Researcher: An isoleucine in a target loop sits at this site, along with two prolines, a histidine and an arginine. The target is an ASCH domain-containing protein from Caulobacteraceae.

Target sequence: MRDEDPIMLSVAPQYARAILAGIKGVELRRRAPRLQAGTRAWLYSTLPVGEVVAMLTIDKVVEAPLAELWGRYGPHTAIARPAFDAYFAGLDRGAALIIRDVQALKEPVSLQALREKGAFQPPQFYRRMGSDAPNALLNDSELHPAVQVAVG

Starting minibinder: NKKSDEEEYEEQFKDLAETFENILIHNFHITDKKELKKLLKLLKKLFKKEVKEEKKSKKKKGGKIDLTDVMVEAIEAYREYRKQ

Modelled complex:
């Protein structure tokens, strides 16, 4: 696995829709993933959608105290404060993945298509996609032009 | 019912409206009070629609509205309105 290889990033369907709608430019995680700035990511919308719906860029990963994450990024997460508090219960720090250059797929790639040549398991949170990436993602899938989501 | 269903939905909408208004101000830079009020009314309409659908589903969802989806619907409807 190379650090420059794209990842697959799994999010719940409502958050994938919020990213595509331009209201979610920050994805929150309890633990900071080890990603370089500019990492490319296939956006997987989990079941019941079960599709890769976009390519995007992780501009950077910010690990910070929860008060700072909420104060700086809260309006860009597409979640309400009670959901933020529940997600981070038991922690005093978390991570924000800052998203840019969202490119919706013109034709989403279904879980069935991802499994065309074998057992593919979407990641629970994220996974680097090396030479073992499904053929459906290795094709030059047609992407819409990049749009920016609010967060800078 | 310890809290009535209506009281729980009212609390959910309060959280939703606060969150959505912050998104409109910080993400979309909407500062016109008339436009904000119009968007919050749209949000309330969409939330009430979702409440009606939740009541019809016979409680399999546990009674919580997906607030993120309501906000997405509101933004998409707003963009369609702006095209007119």
């Amino acid at each position: 696995m190379r650090d420059e290889d794209p990842i697959m990033l799994s999010v719940a369907p409502q958050y994938a829709r919020a990213i595509l709608a331009g209201i979610k430019g920050v994805e929150l995680r309890r633990r900071a993933p080890r990603l370089q700035a500019g990492t490319r990511a296939w956006l997987y919308s989990t079941l019941p959608v079960g599709e890769v719906v976009a390519m995007l860029t992780i501009d950077k990963v910010v690990e910070a105290p929860l008060a700072e994450l909420w104060g700086r990024y809260g309006p860009h997460t597409a979640i309400a404060r009670p959901a933020f508090d529940a997600y981070f219960a038991g922690l005093d720090r978390g991570a924000a993945l800052i998203i840019r250059d969202v490119q919706a797929l013109k034709e989403p790639v279904s879980l069935q298509a991802l499994r065309e040549k074998g057992a593919f398991q979407p990641p629970q949170f994220y996974r680097r996609m090396g030479s073992d990436a499904p053929n459906a993602l290795l094709n030059d899938s047609e992407l819409h032009p990049a749009v920016q989501v609010a967060v800078g | 019912n310890k809290k009535s269903d209506e009281e729980e939905y009212e609390e959910q909408f309060k959280d939703l409206a606060e969150t959505f208004e912050n998104i409109l101000i910080h993400n979309f830079h909407i500062t016109d009070k008339k436009e904000l009020k119009k968007l919050l009314k749209l949000l309330k309409k969409l939330f009430k629609k979702e409440v009606k659908e939740e009541k019809k589903s016979k409680k399999k969802k546990g009674g919580k509205i997906d607030l993120t989806d309501v906000m997405v619907e509101a933004i998409e409807a707003y963009r369609e309105y702006r095209k007119q």

How do they meet?

Modeller: Binder helix 1 runs past the target's Ile23, Pro75, His76, Ala80 and Pro82. Helix 3 faces the target's Gln14, Tyr15, Arg17, Ala18, Ala21, Ile23 and Ala78. Both chains have an Ile23, so I will say whose I mean. All structures and effects on binding here come from prediction, with no laboratory measurement behind them.

Researcher: Call the best design so far the parent. What does the binder substitution R79I in helix 3 do?

Modeller: It ranks far lower. Arg79 hydrogen-bonds to the backbone of the target's Ala21, which isoleucine's short hydrocarbon side chain cannot do. That loss may matter in this parent, but the mutant cannot be placed reliably on the target, so the cause is uncertain.

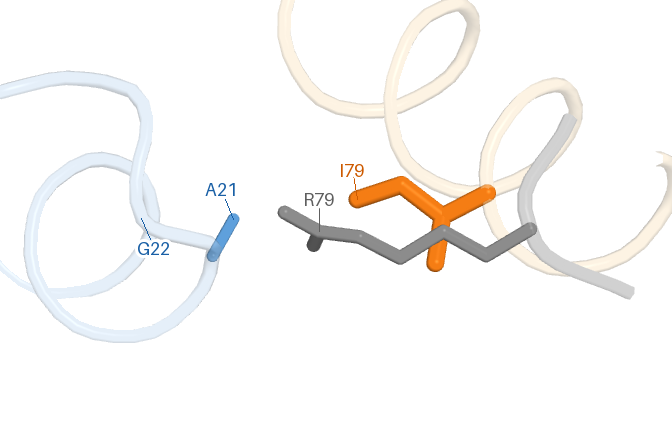
R79I near the target's Ala21 and Gly22, with the old side chain gray, the new one orange and target residues blue. The close-ups each come from a single predicted structure, whose polar contacts are dashed; the text counts only contacts that most of the models share.

Researcher: What about N27Y in helix 1 with D66P in the loop before helix 3?

Modeller: Predicted affinity is much lower. Asn27 hydrogen-bonds to the target's His76 and the backbone of its Ile23 and Pro75, while Asp66 rests against its Gln14. Tyrosine adds bulk and proline restricts the backbone, but no dependable binding geometry emerges, and neither substitution can be blamed alone.

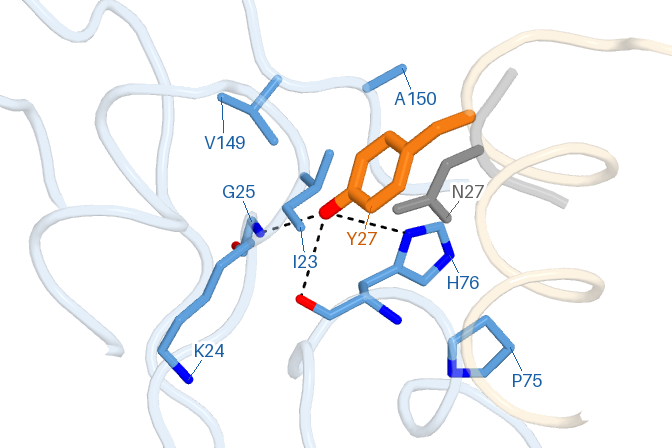
N27Y beside the target's Ile23, Pro75 and His76.

Researcher: And D15M in helix 1?

Modeller: That is expected to hurt. Asp15 lies against the target's Pro82, and the longer methionine reaches Ala80 too. However, the binder's Thr19 loses Ala80 and its Asp69 stops leaning on the target's Gln14, so the added contact may come at the expense of existing ones.

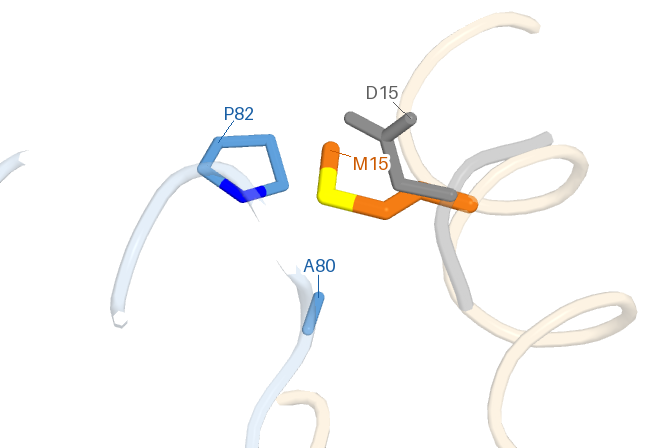
D15M with the target's Ala80 and Pro82.

Researcher: How does D69N in helix 3 fare?

Modeller: It ranks higher and becomes the parent. Asp69 touches the target's Gln14 and forms a salt bridge with its Arg17. Asparagine, similar in size but neutral, hydrogen-bonds to Arg17 instead. A charge is apparently unnecessary here, though the contacts do not explain the gain.

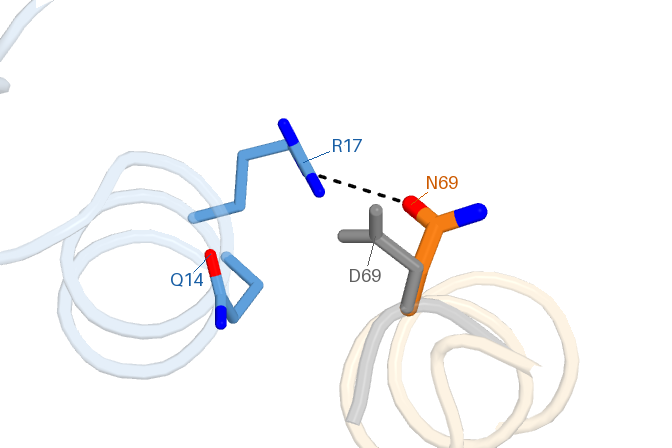
D69N with the target's Gln14 and Arg17.

Researcher: What happens with D15S?

Modeller: This mutant is expected to be a much weaker binder. Where aspartate sits against the target's Pro82, serine only grazes Pro82 and Ala80. It is probably too small to cover that nonpolar patch.

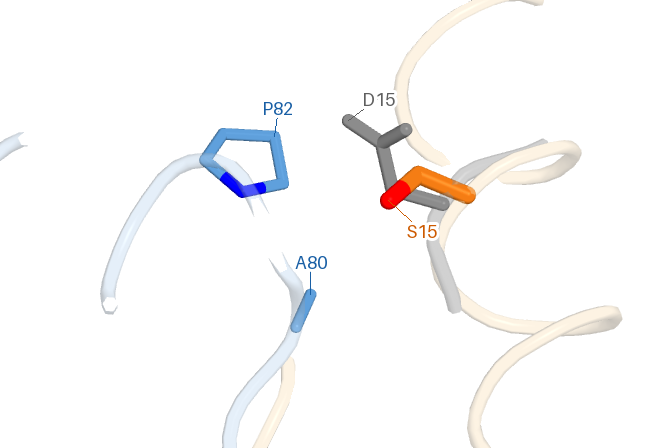
D15S near the target's Ala80 and Pro82.

Researcher: And N27R?

Modeller: Predicted affinity is higher, so Arg27 is carried forward. In the parent, Asn27 hydrogen-bonds to the target's His76 and Ile23 backbone and touches its Ala150. Arginine keeps a hydrogen bond to His76, bonds to the backbone of Gly22 and Val149, and lies against the target's Ile23, Lys24, His76 and Val149. Its long stem and hydrogen-donating tip seem well suited to these loops. The binder's Phe28 also gains contact with the target's Gly22, and its Val72 with the target's Ile23.

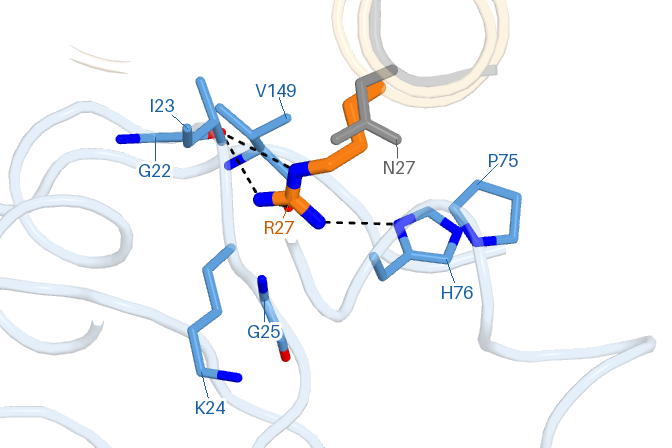
N27R among the target's Gly22, Ile23, Lys24, His76 and Val149.

Researcher: What does the reversal N69D do now?

Modeller: The ranking is essentially unchanged, and Asn69 stays. Aspartate replaces the hydrogen bond to the target's Arg17 with a salt bridge and regains Gln14, but the binder's Glu76 loses its own salt bridge to Arg17. The acids may compete for one partner, and asparagine's earlier advantage seems to depend on context.

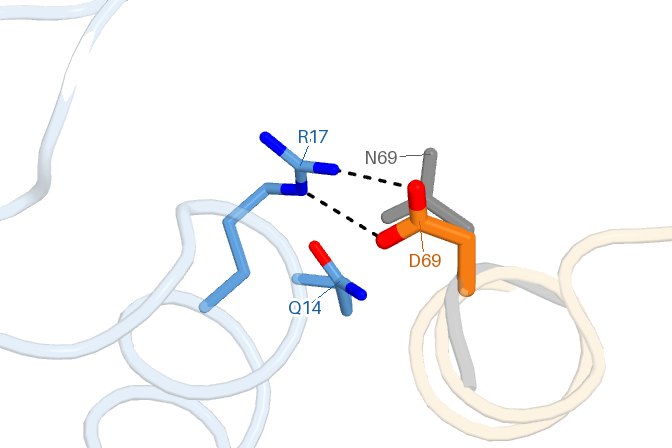
N69D with the target's Gln14 and Arg17.

Researcher: How about the binder's I23F together with I75M in helix 3?

Modeller: The pair ranks far lower. Both original isoleucines touch the target's Ile23. Met75 still does, but Phe23 lies against the target's Gly74, Pro75 and Ala78 instead, and the binder's Phe28 loses the target's Gly22 and Ile23. The nonpolar cluster appears disrupted, though the substitutions are not separated.

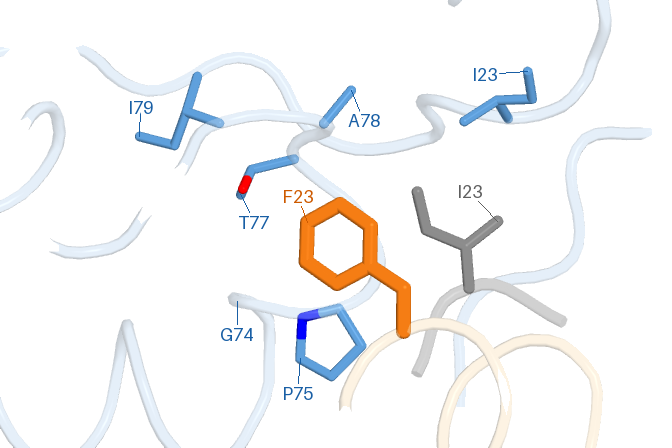
I23F near the target's Ile23, Gly74, Pro75 and Ala78.

Researcher: And D15T with I75Y?

Modeller: Together they are expected to help, and both enter the parent. Thr15 keeps the contact with the target's Pro82, and Tyr75 the one with its Ile23. Threonine's methyl group and tyrosine's ring plausibly suit these nonpolar partners, but neither earns the credit alone.

Their surroundings shift too. The binder's Ile23 moves from the target's Ile23 to Pro75, its Phe28 gains the target's Val149, and its Glu76 gains the target's Ala21. Arg79 loses its hydrogen bond to that alanine's backbone.

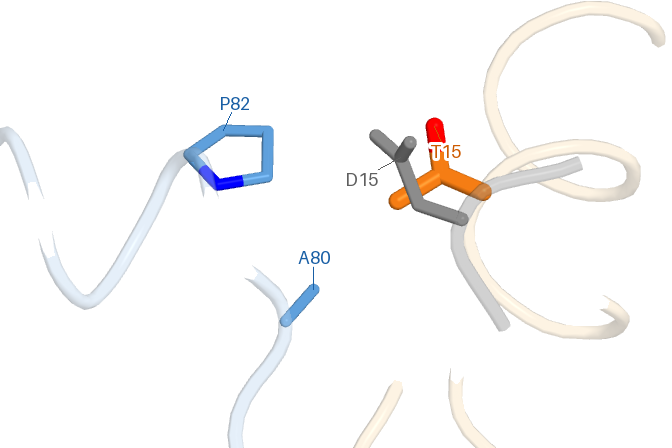
D15T with the target's Ala80 and Pro82.

Researcher: What does I23E do in the binder?

Modeller: Predicted affinity is far lower. Isoleucine offers a hydrocarbon surface to the ring of the target's Pro75. Glutamate would bring a charge there, which is probably costly to shield from water. That remains an inference, since the mutant has no trustworthy placement.

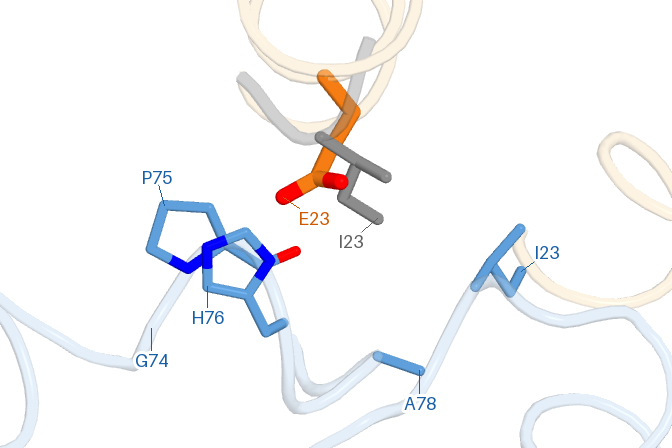
I23E near the target's Ile23, Pro75 and His76.

Researcher: And E11A, earlier in helix 1?

Modeller: It ranks about level and is not kept. Neither glutamate nor alanine makes lasting contact with the target, so the lost charge seems to matter little.

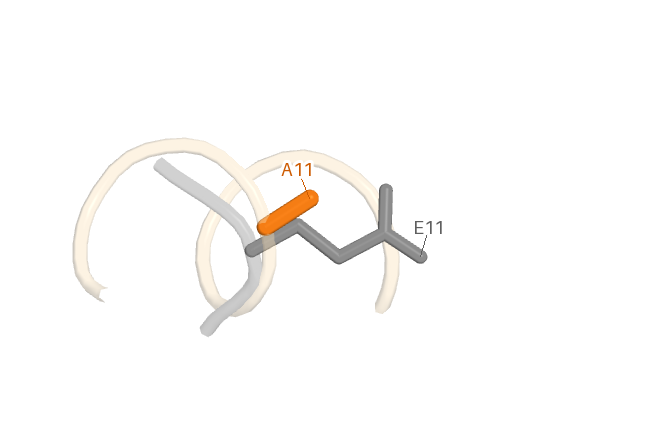
E11A, with no target residue close enough to be drawn.

Researcher: What about N22Y in the same helix?

Modeller: It is expected to hurt badly. Asn22 only brushes the target's Pro75, whereas tyrosine settles against it. The binder's Met71 gains the target's Ile79, and Arg79 recovers its bond to the target's Ala21. But the binder's His26 loses Pro75, while Arg27 loses packing against the target's Val149 and Phe28 against its Gly22. The ring may displace neighbours that contribute more than it does.

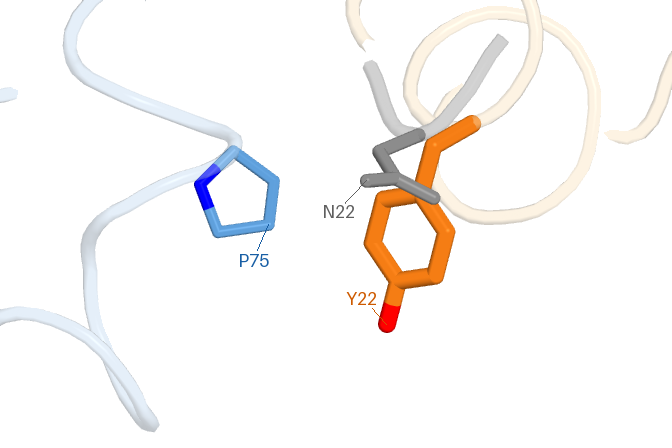
N22Y beside the target's Pro75.

Researcher: How does K3L, in the binder's N-terminal loop, compare?

Modeller: Predicted affinity hardly moves, so Lys3 stays. Neither side chain holds a contact with the target, leaving leucine no evident surface to cover.

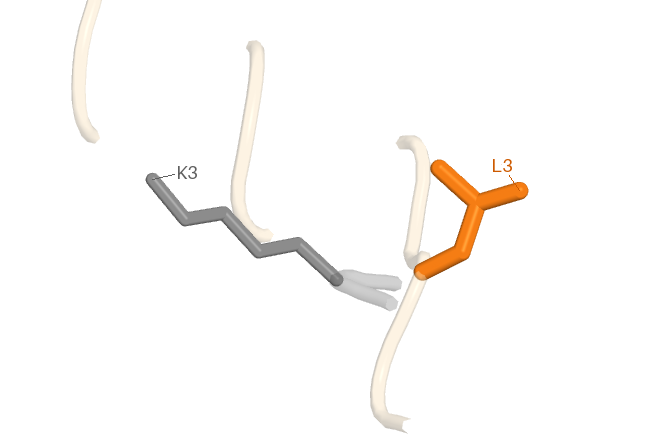
K3L, with no target residue near enough to be shown.

Researcher: And E73M in helix 3?

Modeller: It ties with the parent, which stands. Glu73 only skims the target's Arg17, and methionine finds no lasting partner. The binder's Phe28 loses the target's Gly22, and Glu76 its salt bridge to Arg17, so these contacts appear dispensable here.

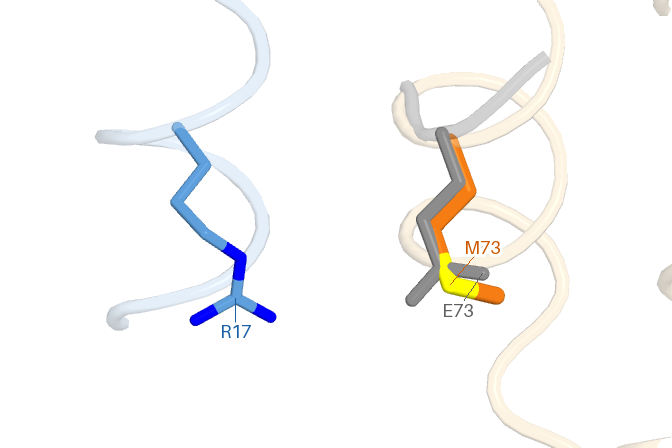
E73M near the target's Arg17.

Researcher: What does R79S do?

Modeller: It is expected to make little difference and is not adopted. In this parent Arg79 merely grazes the target's Ala21, and serine makes no persistent contact. R79I removed an arginine that was still hydrogen-bonded, which may explain the contrast, although the replacements also differ.

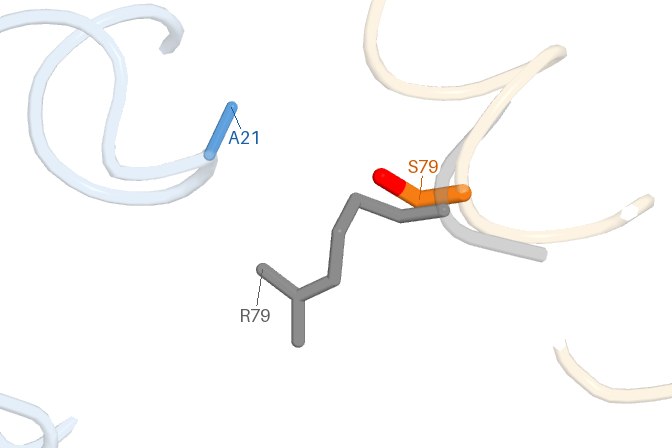
R79S near the target's Ala21.

Researcher: And T15L?

Modeller: The two rank about the same, and Thr15 remains. Threonine touches the target's Pro82, and leucine adds Ala80. Methionine made those same contacts in an earlier parent yet ranked lower, so reaching Ala80 does not seem to be a benefit in itself.

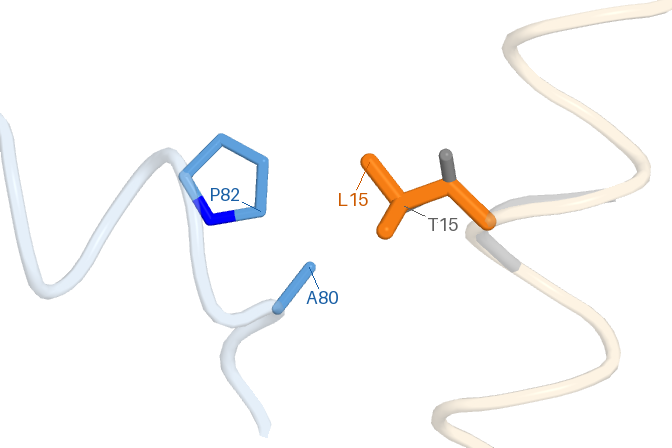
T15L with the target's Ala80 and Pro82.

Researcher: What about F28L in helix 1?

Modeller: Predicted affinity is similar, so Phe28 is retained. Its ring covers the target's Gly22, Ile23 and Val149, which the smaller leucine only just reaches. The binder's Ile23 regains the target's Ile23 and Arg27 gains the target's Lys24, while Glu76 loses the target's Ala21. The neighbours may be compensating for the missing ring.

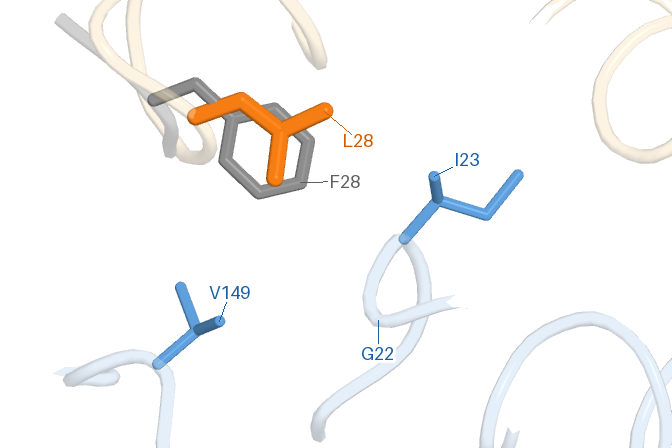
F28L with the target's Gly22, Ile23 and Val149.

Researcher: And R27I with E73I?

Modeller: That mutant is expected to be a far weaker binder. Arg27 hydrogen-bonds to the target's His76 and the backbone of its Gly22 and Ile23, whereas isoleucine only rests against its Pro75 and His76. The binder's His26 loses Pro75, and Phe28 loses Gly22 and Val149. Position 73 goes from a faint contact with the target's Arg17 to nothing steady. Since E73M was tolerated, losing Arg27 is the likelier cause, though E73I is not tested alone.

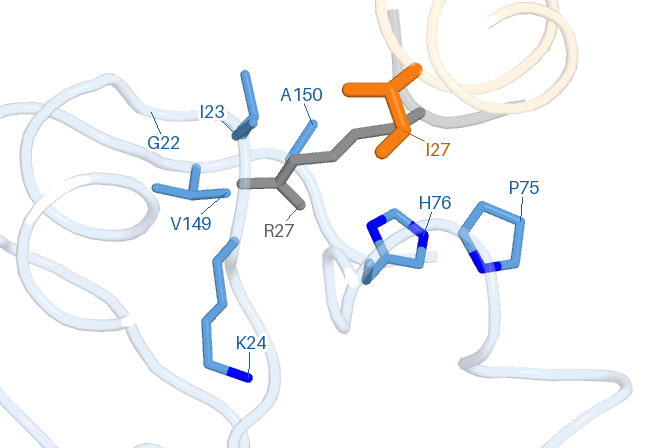
R27I among the target's Gly22, Ile23, Pro75, His76 and Val149.

Researcher: Which design is best overall?

Modeller: The one carrying D15T, N27R, D69N and I75Y. It ranks far higher than the start and has a confidently predicted interface, though whether it really binds is unknown.

Final sequence: NKKSDEEEYEEQFKTLAETFENILIHRFHITDKKELKKLLKLLKKLFKKEVKEEKKSKKKKGGKIDLTNVMVEAYEAYREYRKQ

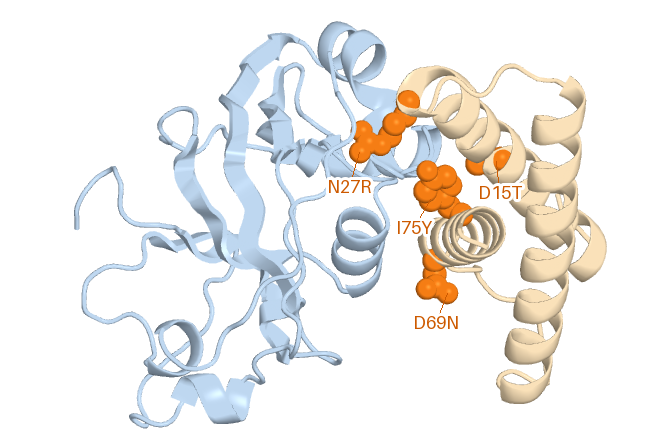
The final complex, with the target pale blue, the binder pale orange and side chains that differ from the start as orange spheres.

Researcher: What does this target want from a binder?

Modeller: The predictions favor a long hydrogen-bond donor at binder position 27, with arginine reaching the target's His76 and the backbone of its Gly22 and Ile23. They also favor nonpolar cover for the target's Ile23, supplied by the binder's Phe28, Val72 and Tyr75, with leucine tolerated at 28. The binder's Ile23 and His26 cover the target's Pro75. At binder position 15, threonine or leucine suits the target's Pro82.

On helix 3, asparagine or aspartate at 69 can engage the target's Arg17, with Glu76 alongside. The binder's Thr68 hydrogen-bonds to the backbone of the target's Ala78, Met71 touches that alanine, and Thr19 meets the target's Ala80, though none of these binder residues is varied here.

The predictions argue against glutamate at binder position 23, serine or methionine at 15, tyrosine at 22, and removing Arg79 while it holds a backbone hydrogen bond. Phenylalanine at 23 and tyrosine or isoleucine at 27 are suspect, but appear only in paired substitutions. Above all, they favor side chains that fit without displacing their neighbours from the target.